Q: Which residue stands out where this nanobody meets its target, the bacterial molybdopterin synthase sulfur carrier subunit?

The target sequence is: MKIKVKLYTTLEKYAKGKVLENNTIILHKDTTLQGLSHYLNIPNDNGIVFLVNDSLKDKEFGLHEGDEVKIFSFIAGG

The starting binder is: QVQLQESGGGLVQAGGSLRLSCAASGSISSNALMGWYRQAPGKQREFVAISRGERTNYAGSVKGRFTISRDNAKNTVYLQMNSLEPEDTAVYYCNVNGEGRPYWGQGTQVTVSA

Backbone model:
């Protein structure tokens, strides 16, 4: 499953070594936003916000082929 | 349905300030994700600022110069833009996300002259 991921704020560092060119990640089918966070080693429950195709989604949301995921953090220093 | 209307754009010289407003036609949840984005001609829309509750965050290029805020009584979101630079020239869009779908305004033009 191919998805696009953009990381914002202090999260930009977590893309290193895990994101292909064109901001693409290959994931197992049925991967959730929580699963994506684990793959990226993003700390859990630190004020993380997910947008999937510009819609706000909870961490339990299941991703589909071609989804564009934007991830933001509100945690200072995180 | 929520409709968003931006205002407060215009022409300003570098170093100047503008305050953008985004008025919503309906009630917005206090926990809604509110944001400002911008798009310069021939460029992709880029993130500027987001707010949820009392928390805010900004793109690195505007941090320290721009401030997002909201007035829940008026269903309005603001972007205070200080120390403007020509590179800040763009159409600015507000966005509200919180009821499972995004809402976008039509945009307001900001032009910063050298």
């Amino acid at each position: 499953m191919k998805i696009k991921v953009k990381l914002y704020t202090t999260l930009e560092k977590y893309a290193k070594g895990k994101v292909l060119e064109n901001n693409t990640i290959i994931l197992h089918k049925d991967t959730t936003l929580q699963g994506l966070s684990h793959y990226l080693n993003i700390p859990n429950d630190n004020g993380i916000v997910f947008l999937v195709n510009d819609s706000l989604k909870d961490k339990e949301f299941g991703l589909h082929e071609g989804d564009e995921v934007k991830i933001f953090s509100f945690i200072a220093g995180g | 349905q929520v409709q968003l209307q931006e205002s407060g754009g215009g022409l300003v010289q570098a170093g100047g300030s503008l305050r953008l407003s985004c008025a919503a036609s309906g009630s917005i949840s206090s926990n809604a994700l509110m944001g400002w984005y911008r798009q310069a001609p021939g460029k992709q829309r880029e993130f500027v600022a987001i707010s949820r509750g009392e928390r805010t965050n900004y793109a690195g290029s505007v941090k320290g110069r721009f401030t997002i805020s909201r007035d829940n009584a008026k269903n309005t979101v603001y972007l205070q833009m200080n120390s403007l630079e020509p590179e800040d020239t763009a159409v600015y869009y507000c966005n509200v996300n919180g009821e499972g779908r995004p809402y976008w305004g039509q945009g307001t033009q900001v032009t910063v002259s050298a």

A: Target Phe74, a strand residue surrounded by binder Leu33 from CDR1 and Ile50, Arg52, Arg55 and Asn57 from CDR2. The binder's CDR3 meets a target loop at Asp54, Ser55 and Leu56. Numbering is sequential along each chain, with no antibody scheme. All structures and binding outcomes here are computed, not measured.

Q: In the first round, is L33V/G100L good or bad for binding?

A: Bad, by prediction. Binder Leu33 originally rests against target Leu56 and Phe74, while Gly100 grazes target Ser55. The variant has no reliable pose, so it is only an inference that the shorter valine leaves a hydrophobic gap.

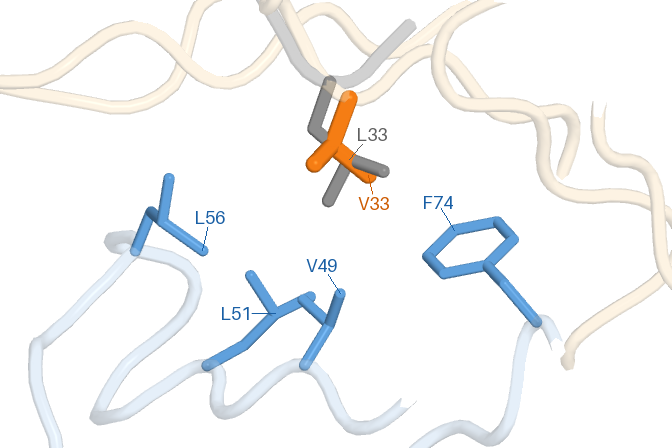
L33V, with the old side chain gray, the new one orange, and target Val49, Leu51, Leu56 and Phe74 blue. Here and below, any dashes link polar atoms that lie close in one sampled model; some don't hold up in repeat predictions, and the text doesn't count them.

Q: Does R55E/N97Q improve binding?

A: No, a regression is predicted. In the parent sequence, Arg55 lies against target Phe74, and Asn97 hydrogen-bonds to the backbone of target Asp54 and Leu56. Reversing a charge or lengthening the amide could disturb these contacts, but the variant's placement is uncertain.

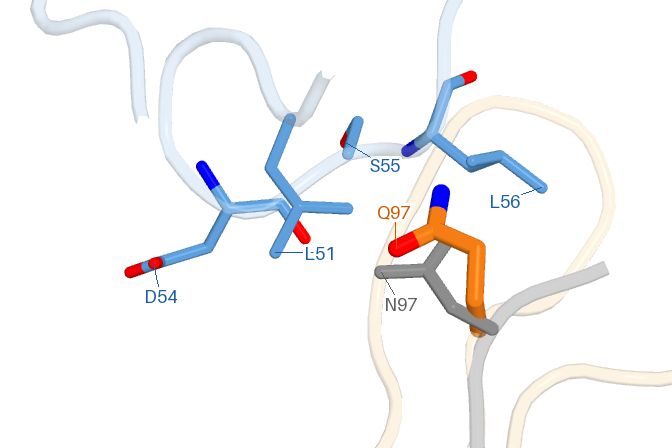
N97Q overlaid on the parent pose, near target Leu51, Asp54, Ser55 and Leu56.

Q: Does L33Y/P102L sacrifice binding strength?

A: Yes, a great deal of predicted strength, and no dependable pose emerges. Tyrosine may crowd the space binder Leu33 fills, while replacing Pro102 removes a rigid ring that sits against target Asp54 and Ser55.

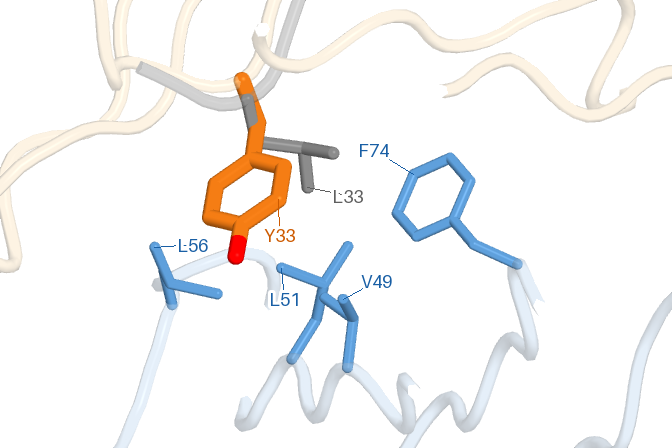
L33Y overlaid on the parent pose, near target Val49, Leu51, Leu56 and Phe74.

Q: Can you tell me whether I50Y/N57A makes a weaker binder?

A: Not weaker; far stronger in the predictions, and it becomes the parent sequence. Binder Tyr50 meets target Phe72 and Phe74 as isoleucine does, but with an aromatic ring. Binder Ala57 keeps the Phe74 contact, giving up asparagine's packing against target Thr9 and its hydrogen bond to the Ser73 backbone.

Binder Thr56 now pairs backbone to backbone with target Ile75, binder Arg55 also touches Ile75, and Leu33 reaches target Val49. The smaller alanine may let CDR2 settle along the target strand, though neither edit is isolated.

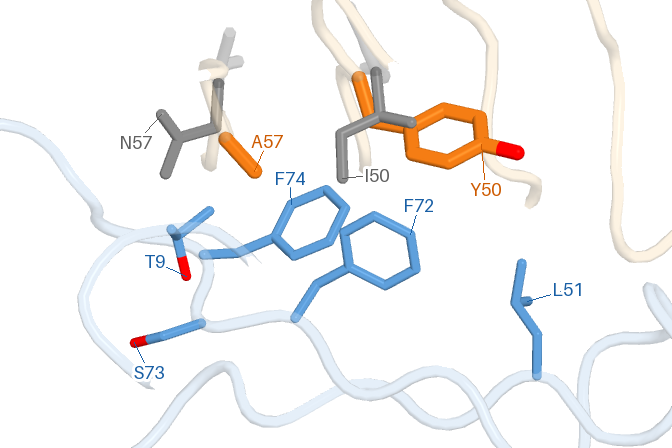
I50Y and N57A with target Thr9, Leu51, Phe72, Ser73 and Phe74.

Q: Good or bad for binding: T56V/E99Y?

A: Good, as modelled, so both edits enter the parent sequence. Binder Val56 keeps the backbone bond and adds nonpolar packing against target Ile75 and Gly77. Where binder Glu99 has no consistent partner, Tyr99 forms a backbone bond with target Asp54. Binder Arg55 gains a hydrogen bond to the target's Phe74 backbone, and Asn97 switches from target Asp54's backbone to its side chain.

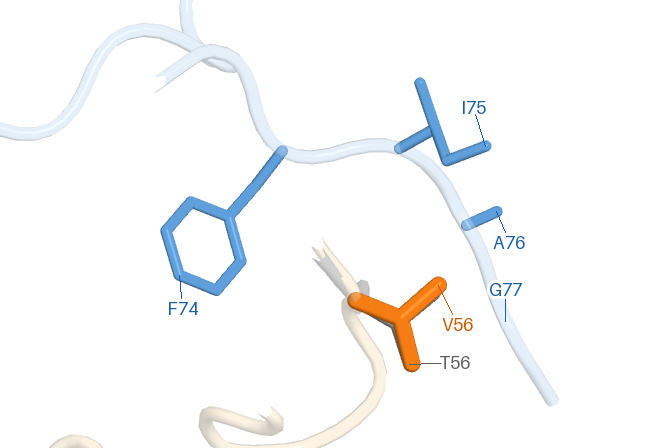
T56V with target Phe74, Ile75, Ala76 and Gly77.

Q: Is E54G/P102N an improvement?

A: No, computed binding regresses. Binder Gly54 preserves glutamate's backbone bond to target Gly77, but Asn102 only brushes target Asp54, where proline packs. Binder Gly98 also loses its backbone bond to that aspartate. Both edits add flexibility, which may loosen the loops.

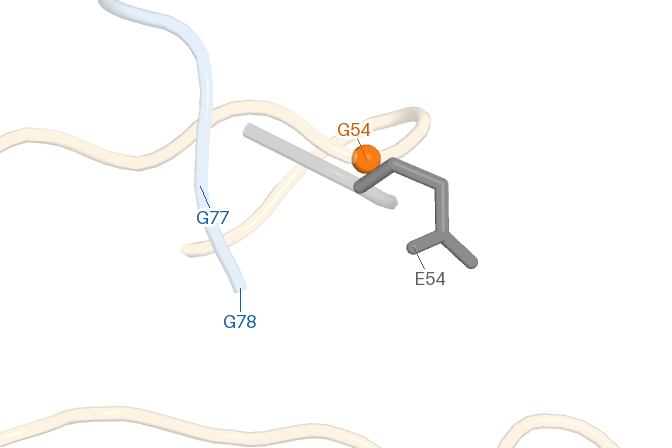
E54G with target Gly77 and Gly78.

Q: Does R52T/P102L give up binding strength?

A: Yes, the predicted loss is large. Binder Arg52 lies across target Leu56 and Phe74, and Pro102 against target Asp54. Threonine may be too short to replace arginine's long chain, but there is no trustworthy pose to confirm it.

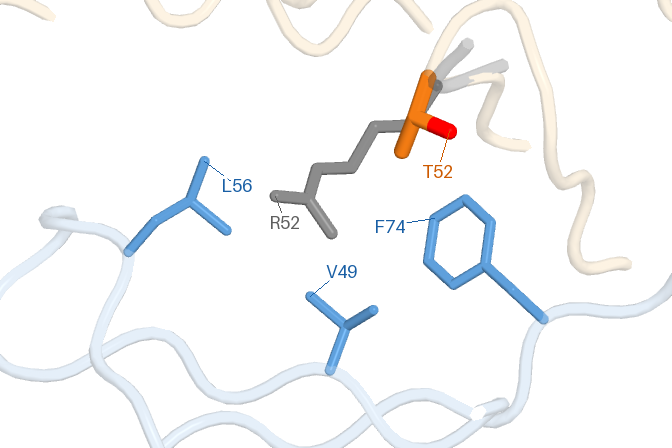
R52T overlaid on the parent pose, near target Val49, Leu56 and Phe74.

Q: I wonder whether A59K/G98Y weakens the binder.

A: Yes, weaker binding is expected. Binder position 59 has no lasting contact either way. Binder Gly98 makes backbone bonds with target Asp54 and Leu56, which Tyr98 loses. Glycine may permit a turn that residues with side chains resist.

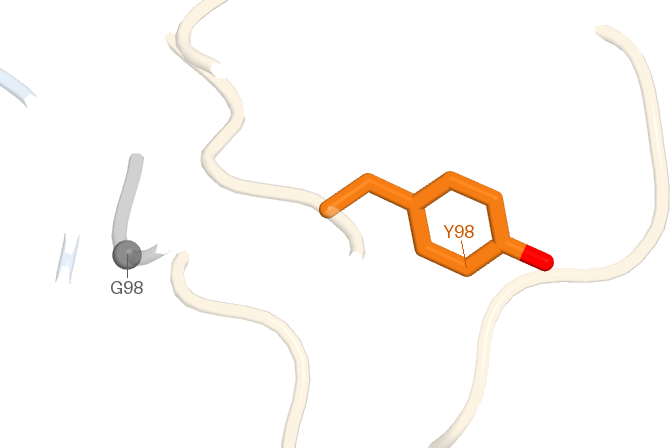
G98Y with the old binder overlaid on the new pose and no target residue close enough to draw.

Q: Is R52E/G98K/Y99H good or bad for binding?

A: Very bad, the predictions say, with no credible pose. The edits alter binder Arg52, which covers target Leu56 and Phe74, and CDR3 residues that bond to the target loop's backbone. Glutamate plausibly suits that hydrophobic surface poorly, but the effects cannot be separated.

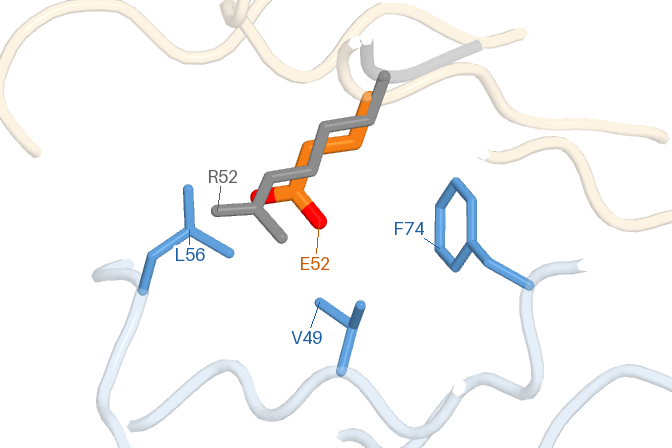
R52E overlaid on the parent pose, near target Val49, Leu56 and Phe74.

Q: Does N31M/R101M represent an improvement?

A: No, it is a modelled regression. Binder position 31 skims target Leu56 before and after, and Met101 loses arginine's faint contact with target Asp54. Binder Arg55 and Asn97 lose hydrogen bonds too, though the edited residues' own contacts explain little.

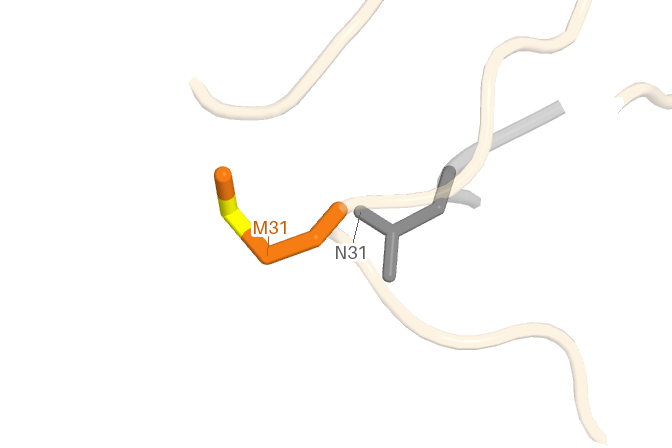
N31M, with no target residue close enough to draw.

Q: Does R55V/A57L/G100H cost binding strength?

A: Yes, predicted strength falls sharply. Binder Val55 still touches target Phe74 but lacks arginine's hydrogen bond, Leu57 spreads onto target Thr9 and Phe72, and His100 loses glycine's bonds to target Asp54 and Ser55. The binder shifts, breaking its backbone pairing with target Ile75 and Gly77. Bulk at binder position 57 may wedge the strands apart.

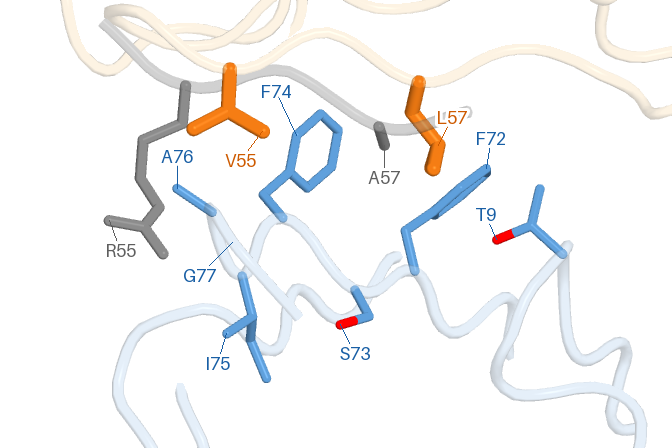
R55V and A57L with target Thr9 and Phe72 through Gly77.

Q: Would A57N/N97Q make this a weaker binder?

A: Yes, far weaker by prediction, and its position is unresolved. Binder Ala57 sits against target Phe74, and Asn97 bonds to target Asp54. Both replacements are larger and may not fit.

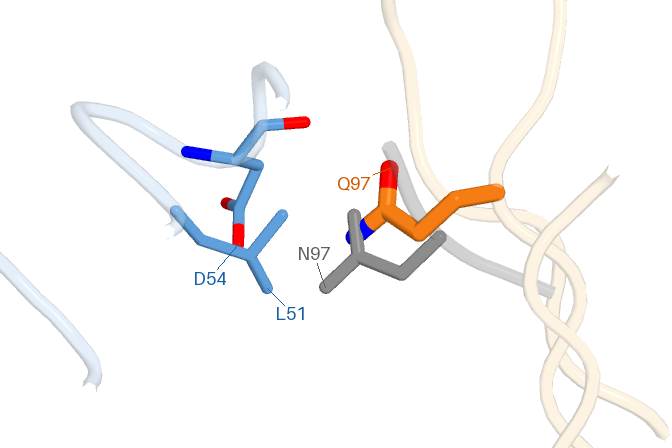
N97Q overlaid on the parent pose, near target Leu51 and Asp54.

Q: Good or bad for binding in this round: G98E/G100N?

A: Bad, as computed. Binder Glu98 loses glycine's backbone bonds, while Asn100 keeps the bond to target Ser55 but not to Asp54. Charge repulsion is possible, but neutral tyrosine at 98 loses the same bonds, suggesting loop shape matters more.

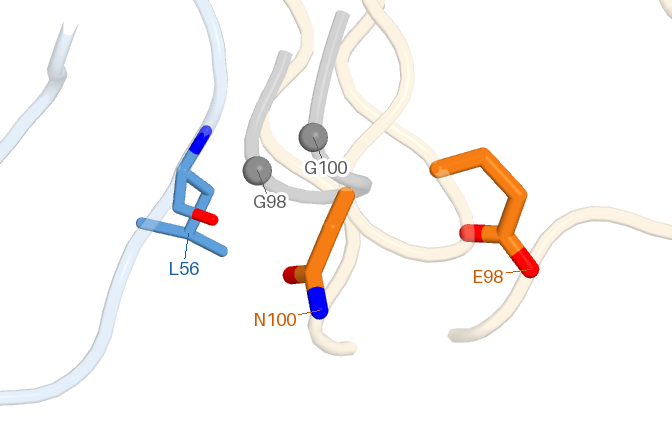
G98E and G100N near target Leu56, with the old binder overlaid on the new pose.

Q: Does Y50I/E54R/G98D improve on the parent sequence?

A: No, a large regression is predicted. Binder Ile50 still meets target Phe72 and Phe74, but the pose moves. Binder Arg54 and Val56 lack the backbone bonds to target Gly77 and Ile75, and Asp98 merely grazes target Leu56. Both loops seem to lose their anchoring, with no single edit clearly responsible.

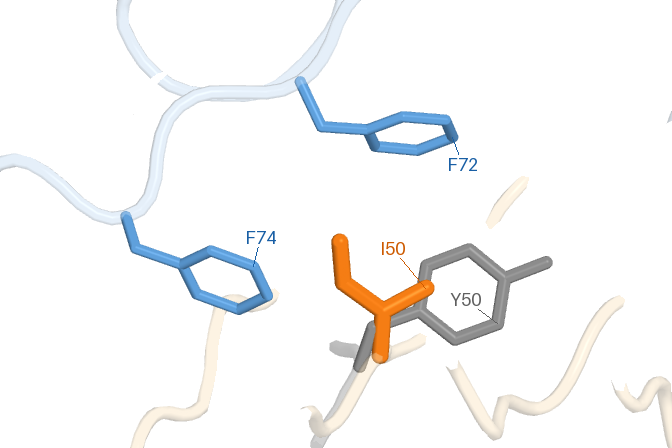
Y50I with target Phe72 and Phe74.

Q: Is binding strength sacrificed with V56A/G98I?

A: Yes, heavily, in the predictions. Binder Ala56 retains its backbone bond but loses valine's packing against target Ile75 and Gly77. Binder Ile98 loses hold of the target loop, again suggesting a need for glycine.

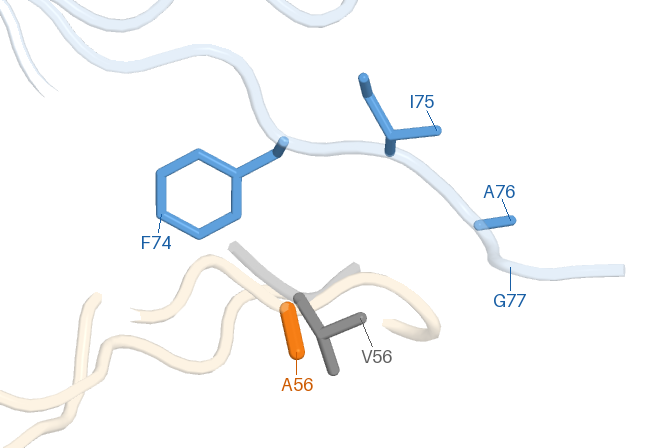
V56A with target Phe74, Ile75, Ala76 and Gly77.

Q: Can you say whether N97A/R101L/P102N weakens binding?

A: It is predicted to be stronger, in fact, and the edits are kept. Binder Ala97 trades asparagine's bond to target Asp54 for nonpolar contact with target Leu51. Binder Asn102 packs against that aspartate, as proline does, and adds a hydrogen bond to its backbone, while Leu101 stays peripheral. Binder Tyr50 gains contact with target Leu51, and Tyr99 with target Leu56, although binder residues 98 to 100 lose their backbone bonds to target Asp54. P102N also appears in a losing round, so its value may depend on its neighbors.

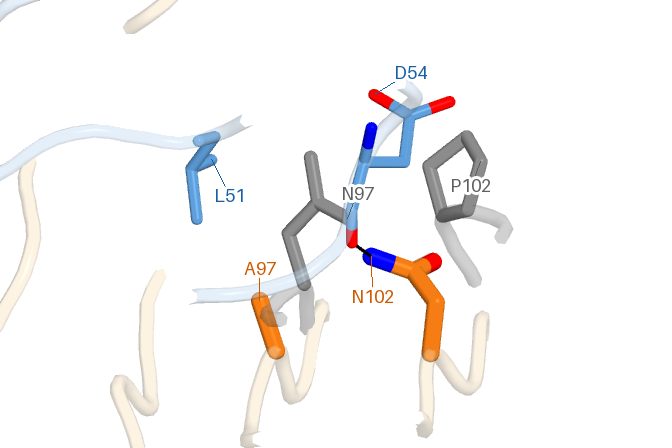
N97A and P102N with target Leu51 and Asp54.

Q: Which design is best overall?

A: The one carrying I50Y/T56V/N57A/N97A/E99Y/R101L/P102N. Its interface is confidently modelled, and its predicted binding is far better than the starting binder's.

Its sequence is: QVQLQESGGGLVQAGGSLRLSCAASGSISSNALMGWYRQAPGKQREFVAYSRGERVAYAGSVKGRFTISRDNAKNTVYLQMNSLEPEDTAVYYCNVAGYGLNYWGQGTQVTVSA

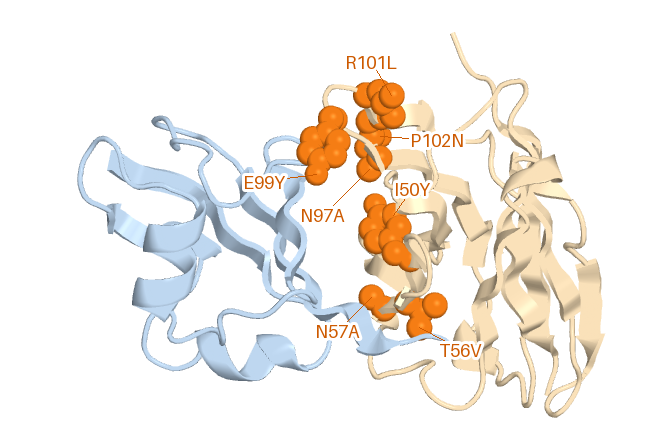
The final complex, with the target pale blue, the binder pale orange, and side chains that differ from the start as orange spheres.

Q: What does this target want from a binder?

A: The predictions favor covering target Phe74 and its hydrophobic neighbors with binder Leu33, aromatic Phe47 and Tyr50, and the long chains of Arg52 and Arg55. They favor backbone pairing from binder Glu54 and Val56 to target Gly77 and Ile75, with valine adding packing and a small alanine at binder position 57.

In CDR3, they favor Ala97 against target Leu51, Gly98 bonded to target Leu56, Asn102 bonded to target Asp54's backbone, and Tyr99 lying along target Leu56, Lys57 and Asp58 with a hydrogen bond to the last.

They disfavor resizing binder Leu33, shortening Arg52 or Arg55, enlarging position 57, placing glutamine at 97 or leucine at 102, and replacing Gly98 or Gly100. Every round combines edits, so each single-position preference remains an inference.